A tryptophan stands out on this face of SMPI, the Streptomyces proteinase inhibitor I36. It lies in a beta strand, where it offers a partner both a broad aromatic ring and a backbone suited to hydrogen bonding. The partner here is a minibinder of 77 residues. All structures and binding effects described below come from computation, and none has been measured.

Target sequence: MRKTFLAATLAATALVPATAPTSGAAPAAPQEPTAQEHSRSAPRSAPAGLAPCGAGQLCLWAKSDFTGARQVHELSTVDIESCVPLPAGHHAQALVNRTGRPVTTYQSAECAETGEFETYPGGGTWVPRSPYAVRAFKIWES

Starting binder: GERLIKETKNMKVYVKELDDGFKVTVEFRGDTYIEYLKADRLTVEFSKDDDGNIVIRMYSYFDDEPYPEEDVLTLPQ

A model of the two together, with the target as the first chain:
């Protein structure tokens, strides 16, 4: 933008100041770090203060990050390759699959594939946040 | 589909784009950890903490927000 005119201003004294009010006028208002809930999404391992999800088990939690009411389903007692709905009014948001078998979770209580579903391997799969409320599952032979 | 973004002797990390985010799959010593993240863009950083644990930091960016959301997975040695 050289095409404009030069203002031949001399050395304007640069005093002034105190435009740097370091006074604890920490602008608290603009920096609301309200995402604290999201920063806690790092489950480092199985919940340490709770019984871990054991071999042969599918473990489901009502809330994300392996919290809330827990259900344990033993491979030895579940009808495999059959739709197993969770109890009425219950859902899961987190799961661990240690059954040794693939497990499909369903948003549909009828295991309908018209809703969300995903299959998780059985070798020890940790899902702290299902992208949908789980209402049913199937455990597959292979 | 899935894209391998990290491989070590004991770990593989994959990322898959979803309609409104990303699926991050971490295979570590026979276990699988799966994170579903809503984001417009994702960065994944790998480090070790003072105890030697592997630390995986996932930063989820949204186009209309100045700061990402952070999710951290720590894999004990």
């Amino acid at each position: 933008m050289r095409k404009t005119f030069l203002a031949a201003t001399l050395a304007a004294t640069a005093l002034v100041p105190a435009t740097a009010p370091t006074s604890g006028a920490a602008p608290a208002a603009p920096q609301e770090p309200t995402a604290q809930e999201h920063s806690r999404s790092a489950p480092r391992s199985a919940p340490a203060g709770l019984a871990p999800c054991g071999a042969g088990q599918l473990c489901l939690w009502a809330k994300s990050d392996f919290t809330g009411a827990r259900q344990v389903h033993e491979l030895s007692t579940v009808d495999i390759e059959s739709c197993v709905p969770l109890p009425a009014g219950h859902h899961a948001q987190a799961l661990v699959n240690r059954t040794g078998r693939p497990v499909t979770t369903y948003q549909s209580a009828e295991c309908a594939e018209t809703g969300e579903f995903e299959t998780y391997p059985g070798g020890g799969t940790w899902v702290p946040r299902s992208p949908y409320a789980v209402r049913a599952f199937k455990i597959w032979e292979s | 589909g899935e894209r391998l973004i990290k491989e070590t002797k004991n770990m593989k990390v994959y990322v898959k784009e979803l309609d409104d985010g990303f699926k991050v799959t971490v295979e570590f010593r026979g276990d699988t950890y799966i994170e579903y993240l809503k984001a417009d863009r994702l960065t994944v950083e790998f480090s070790k903490d003072d105890d030697g644990n592997i630390v995986i930091r996932m930063y989820s960016y949204f186009d209309d927000e100045p700061y990402p959301e952070e999710d951290v997975l720590t894999l004990p040695q």

In the starting model, the binder's fourth strand runs alongside that tryptophan, W126. Binder T32 makes backbone hydrogen bonds with target G124 and W126, and binder I34 does so with W126. The binder's Y33 rests against the tryptophan, its I34 against Y120 and T125, and its Y36 against V127 and P131, with a hydrogen bond to Y120. Salt bridges join binder K23 to target E118 and binder D71 to target R129.

Every change is made in the binder. Each variant is built on the best design so far, called the template, and compared with it.

## Variant 1: D31F

For D31F, the prediction is an improvement in binding. The aspartate, on the fourth strand, only grazes the target's G123, G124 and W126. Phenylalanine settles against P47, G124 and W126, and as the binder adjusts its position, its Y36 also comes to lie against target Y120.

Proline, glycine and tryptophan offer a carboxylate little compensation for the water it must shed, whereas an aromatic ring can cover them. That better match probably explains the gain. D31F enters the template.

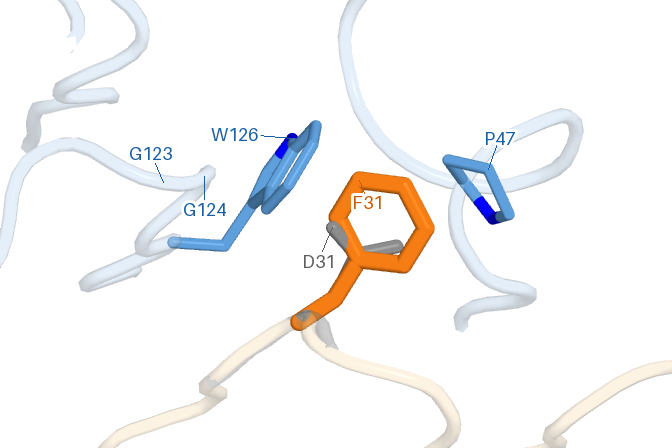
D31F beside target P47, G123, G124 and W126, with the old side chain in gray, the new one in orange and target residues in blue. Dashes in these pictures mark polar contacts in a single prediction; some don't hold up in repeat predictions, and the text doesn't count them.

## Variant 2: Y36F and L75I

The binder bearing Y36F and L75I is predicted to hold the target better than the template does. Without its hydroxyl, residue 36 gives up the hydrogen bond to target Y120, but its ring stays against Y120, V127 and P131 and now reaches E118. On the seventh strand, L75 has no lasting contact, while isoleucine just brushes target A46.

The binder also resettles. Its Y33 gains a hydrogen bond to target R44 and a contact with P128, and its S60 a hydrogen bond to target R40. Binder F31 slips off target G124, and binder E35 off P128. The hydroxyl appears dispensable, although neither change can be credited alone. Both are carried forward.

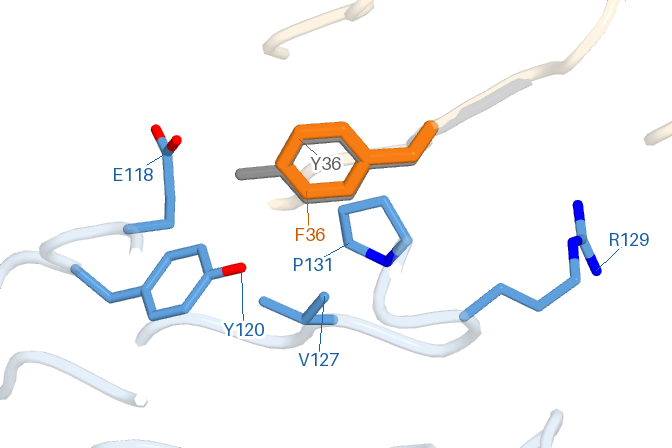
Y36F among target E118, Y120, V127, R129 and P131.

## Variant 3: R29N

Predicted binding improves after R29N. Neither arginine nor asparagine at this loop position holds a contact with the target, so although the binder moves somewhat, the contacts do not explain the gain. R29N joins D31F, Y36F and L75I in the template.

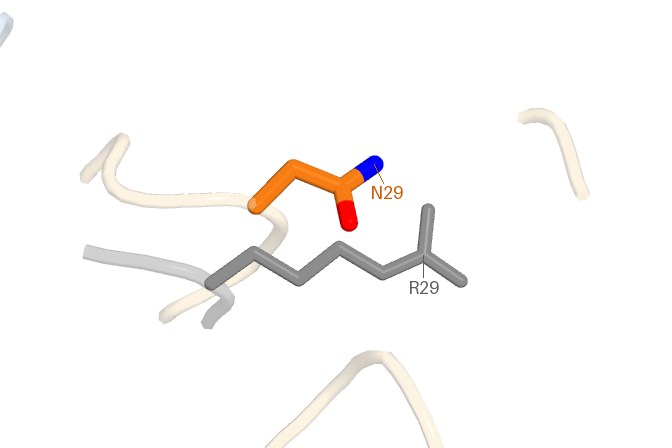
R29N, with no target residue near enough to draw.

## Variant 4: K23L

The modelled grip of the K23L variant loosens greatly. Lysine, on the third strand, forms a salt bridge with target E118. Leucine is shorter and uncharged, finds no partner, and leaves the binder displaced. Since this change is made alone, it gives good reason to infer that the charge pair helps anchor the complex. The template keeps K23.

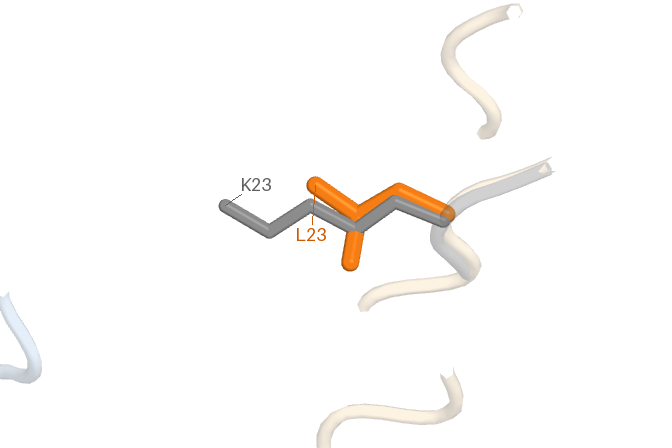
K23L, with no target residue within drawing range.

## Variant 5: T43E

With T43E, computed binding holds about level. Neither threonine nor glutamate at this fifth-strand position engages the target consistently, so the added charge has no evident partner, despite some movement of the binder. The change is not kept.

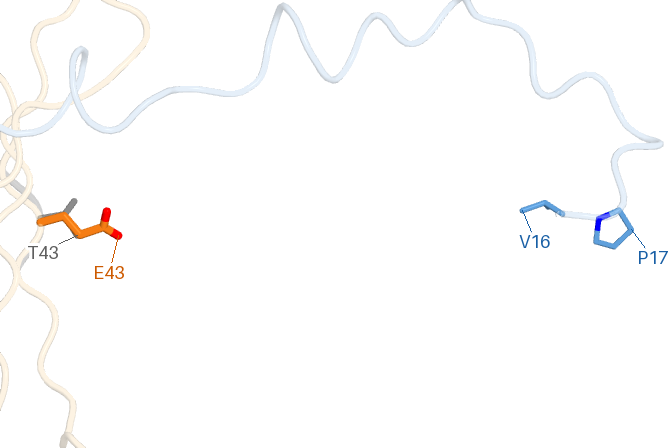
T43E near target V16 and P17.

## Variant 6: F31M and I34K

The variant with F31M and I34K, set against the template, is predicted to be a far weaker binder. In the template, F31 spans target P47, G124 and W126, but methionine retains only W126. Lysine at 34 preserves the backbone bonding to W126 and still lies against Y120 and T125. As the binder shifts, its F28 trades target P47 for L50.

A flexible chain may cover the patch less well than a flat ring, and lysine brings a charge to a place that accommodates a hydrocarbon. Either could account for the loss, and both changes are discarded.

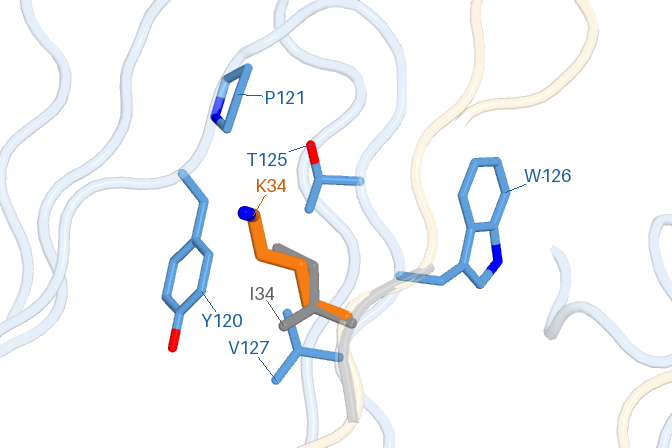
I34K beside target Y120, P121, T125, W126 and V127.

## Variant 7: D50M

D50M amounts to a neutral change in predicted binding. This loop position has no regular contact with the target as either aspartate or methionine. The binder moves a little, but the new hydrophobic side chain finds no target surface to cover. The template retains D50.

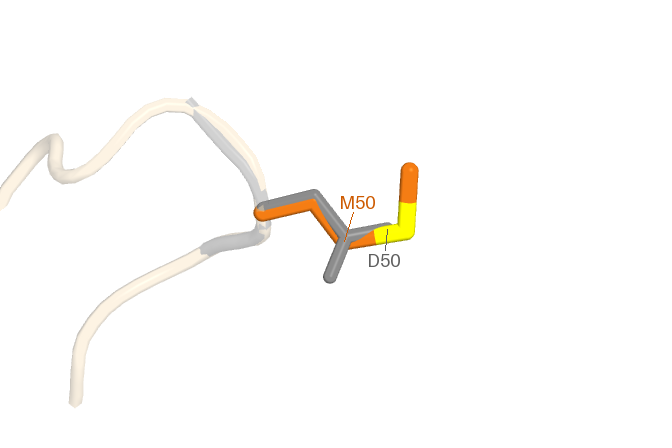
D50M, with no target residue close enough to show.

## Variant 8: L37F and I75D

The binder carrying L37F and I75D is expected to stick far less well than the template. Its L37, on the fourth strand, originally skims target R129, and its I75 skims A46. Both light contacts vanish, and the binder takes up a different orientation.

Such slight contacts hardly explain so large a loss. Extra bulk at 37 or a charge at 75 may disfavor the original arrangement, but their effects cannot be separated. Neither is adopted.

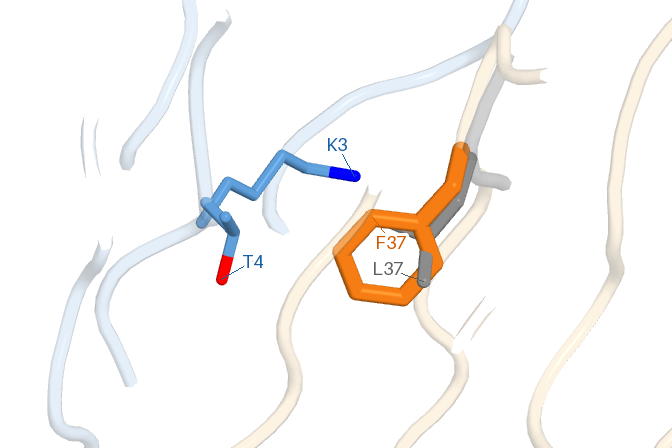
L37F near target K3 and T4.

## Variant 9: I75W

Binding after I75W is predicted to fall. Tryptophan replaces isoleucine's faint touch on target A46 with a fuller contact on P47. The binder shifts, however, and its F28 loses target A46 while its T74 loses S45. The large ring seems to win its own contact at the expense of others, and I75 stays.

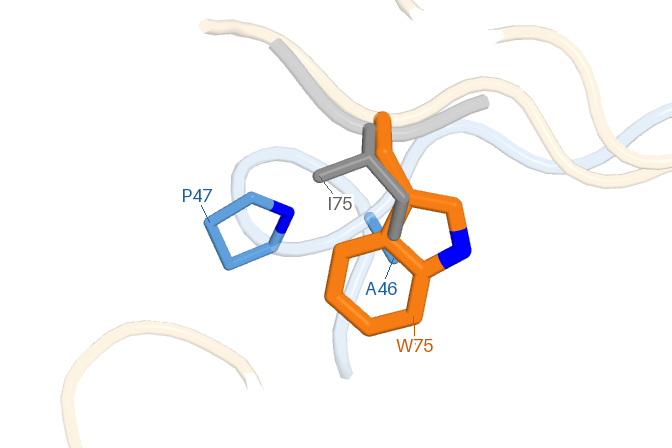
I75W beside target A46 and P47.

## Variant 10: F36R and L73E

With F36R and L73E, the computed grip slackens sharply. Arginine forms salt bridges with target E116 and E118 and still meets P131, but gives up the phenylalanine's contacts with Y120 and V127. On the seventh strand, L73 lies against target R44; glutamate instead touches P128 and comes close to the like charge of target D65.

The binder now docks differently, so these salt bridges belong to another arrangement. Lost nonpolar contact and charge repulsion are both plausible costs. Neither change is retained.

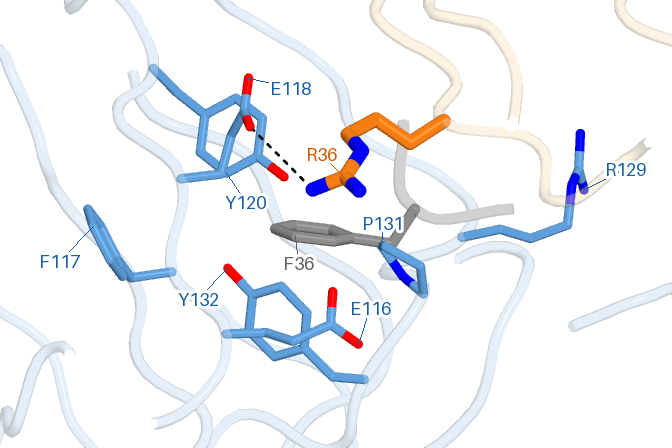
F36R among target E116, F117, E118, Y120, R129, P131 and Y132.

## Variant 11: E69M

For E69M, the model has binding essentially steady. Glutamate, on the seventh strand, rests against target R40 without forming a salt bridge. Methionine keeps that contact and adds H38. The position apparently does not need a negative charge, yet the extra contact brings no clear benefit. E69 remains.

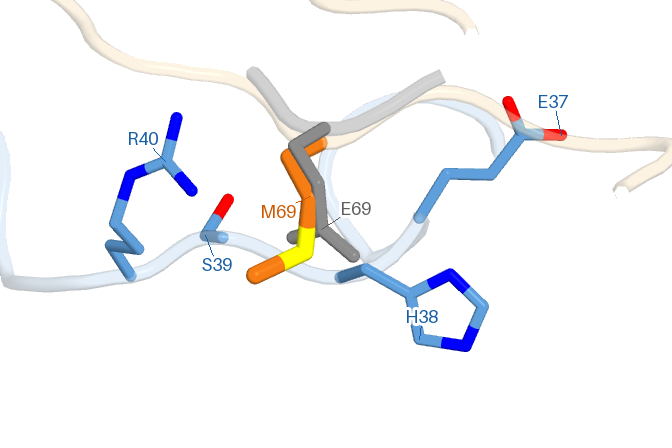
E69M alongside target E37, H38, S39 and R40.

## Variant 12: Y59F and D71E

Compared with the template, the variant with Y59F and D71E is a weaker binder in the prediction. Residue 59, on the sixth strand, stays clear of the target in both forms. At 71, the longer glutamate keeps the salt bridge to target R129 and adds one to R44, but the binder moves and its F28 leaves target A46.

The longer reach may disturb the fit, or the missing tyrosine hydroxyl may matter within the binder. In either case, an additional salt bridge does not ensure a better design. Both changes are dropped.

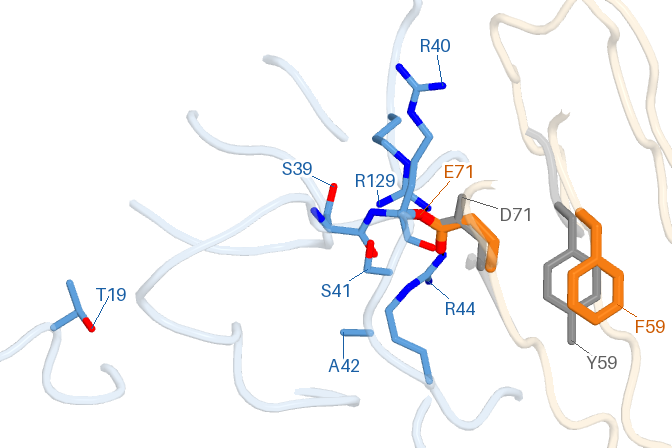
D71E and Y59F, with target residues including R40, R44 and R129.

## Variant 13: V72L

The predicted result of V72L is a setback. Valine lies against target P43 and makes a backbone hydrogen bond with R44, and leucine does neither. The damage spreads: binder L73 loses its contact with R44, binder T74 its backbone bond to R44, and binder F28 its contact with A46.

Valine branches next to the backbone and favors an extended strand. It probably helps align the seventh strand with this target loop in a way the longer leucine cannot. V72 is kept.

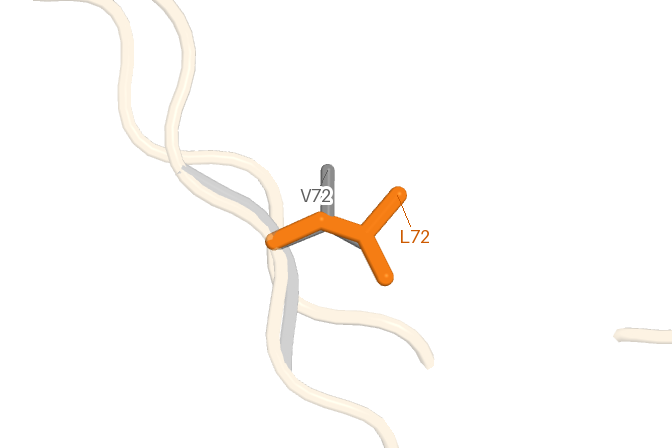
V72L, with no target residue near enough to appear.

## Variant 14: T43S

The binder bearing T43S is modelled as sticking about as well as the template. Serine lacks threonine's methyl group, but neither residue has a persistent target contact. Together with T43E, this suggests a tolerant position. The template is unchanged.

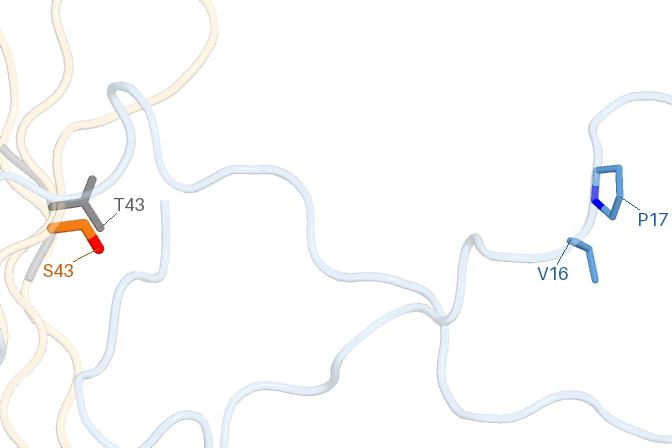
T43S near target V16 and P17.

## Variant 15: L37A

After L37A, expected binding is reduced. Alanine loses leucine's glancing contact with target R129, and the binder adopts another orientation. That contact alone seems too small to explain the result. Leucine may support the fourth strand's position, which would also fit the outcome of the variant containing L37F. L37 stays.

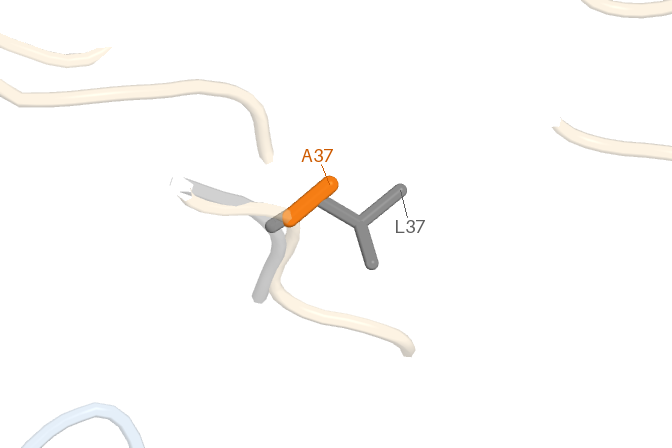
L37A, with no target residue in drawing range.

## Variant 16: D50M and I75M

The predicted grip of the variant with D50M and I75M loosens severely. M50 again finds no partner. M75 sits more fully against target A46 than isoleucine does, while the binder shifts and its F28 loses that same alanine.

Because D50M alone is neutral, suspicion falls on I75M, though a joint effect is possible. As with tryptophan, a longer side chain at 75 may compete with F28 for this part of the target. Neither change goes forward.

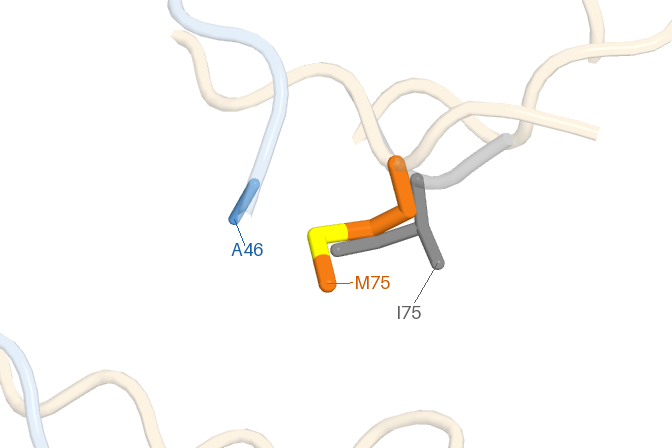
I75M beside target A46.

## Variant 17: T43V and L73A

When T43V and L73A are combined, computed binding stays about the same. Valine gains contacts with target A26 and P27, where threonine has none, and alanine loses leucine's contact with R44. The binder also sits in a different orientation, so the even result does not establish that L73 is dispensable in the original one. The template stands.

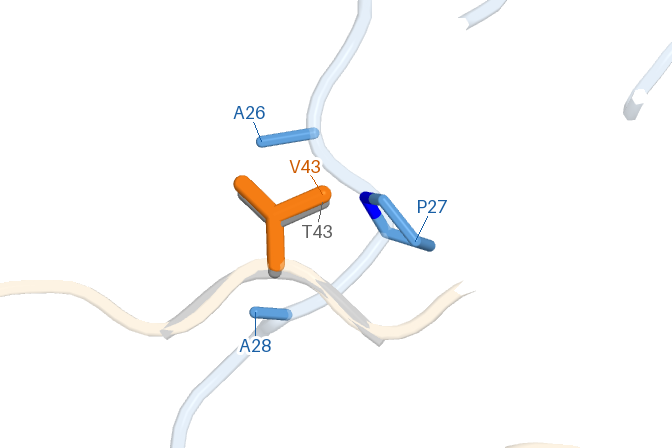
T43V beside target A26, P27 and A28.

## What the target favors

The best design overall is variant 3, which carries R29N, D31F, Y36F and L75I. It is predicted to bind far better than the starting design, and its interface is modelled with confidence.

Final binder: GERLIKETKNMKVYVKELDDGFKVTVEFNGFTYIEFLKADRLTVEFSKDDDGNIVIRMYSYFDDEPYPEEDVLTIPQ

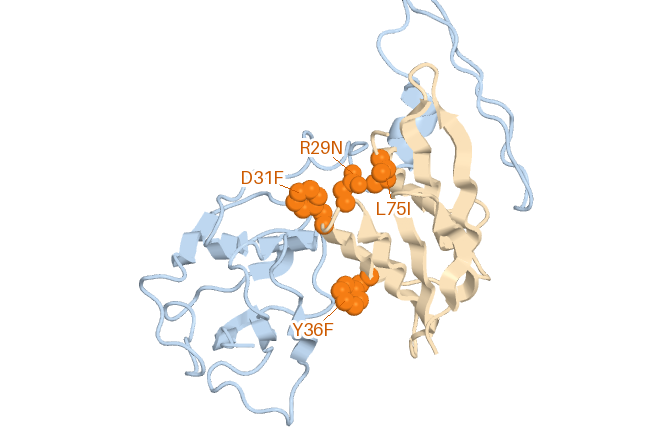
The final complex, with the target in pale blue, the binder in pale orange and side chains that differ from the start as orange spheres.

The predictions favor a binder that engages the target's backbone along two stretches. Binder T32 and I34 pair with target G124 and W126, while binder E70, V72 and T74 bond to the loop through R40, R44 and A46. Valine at 72 appears important to this second pairing.

Around these bonds, the models favor aromatic and nonpolar side chains. The clearest case is binder F31, covering target P47, G124 and W126. Binder F28 lies against A46 and P47, I34 against Y120 and T125, and F36 against Y120, V127 and P131, while Y33 adds a hydrogen bond to target R44. Charge is favored where it has a partner: binder K23 opposite target E118, D71 opposite R129, and E35 opposite R44 and R129. Asparagine at 29 and leucine at 37 are also preferred, for reasons the contacts leave open.

The predictions argue against removing the charge at binder position 23, lengthening the side chain at 72 or 75, or trimming the one at 37. Charges at 34, 36, 73 and 75 also fare badly, though each is tested only alongside another change. The substitutions tried at 43, 50 and 69 offer no gain. On this target, a new contact seems worthwhile chiefly when the backbone pairing and the neighboring contacts survive it.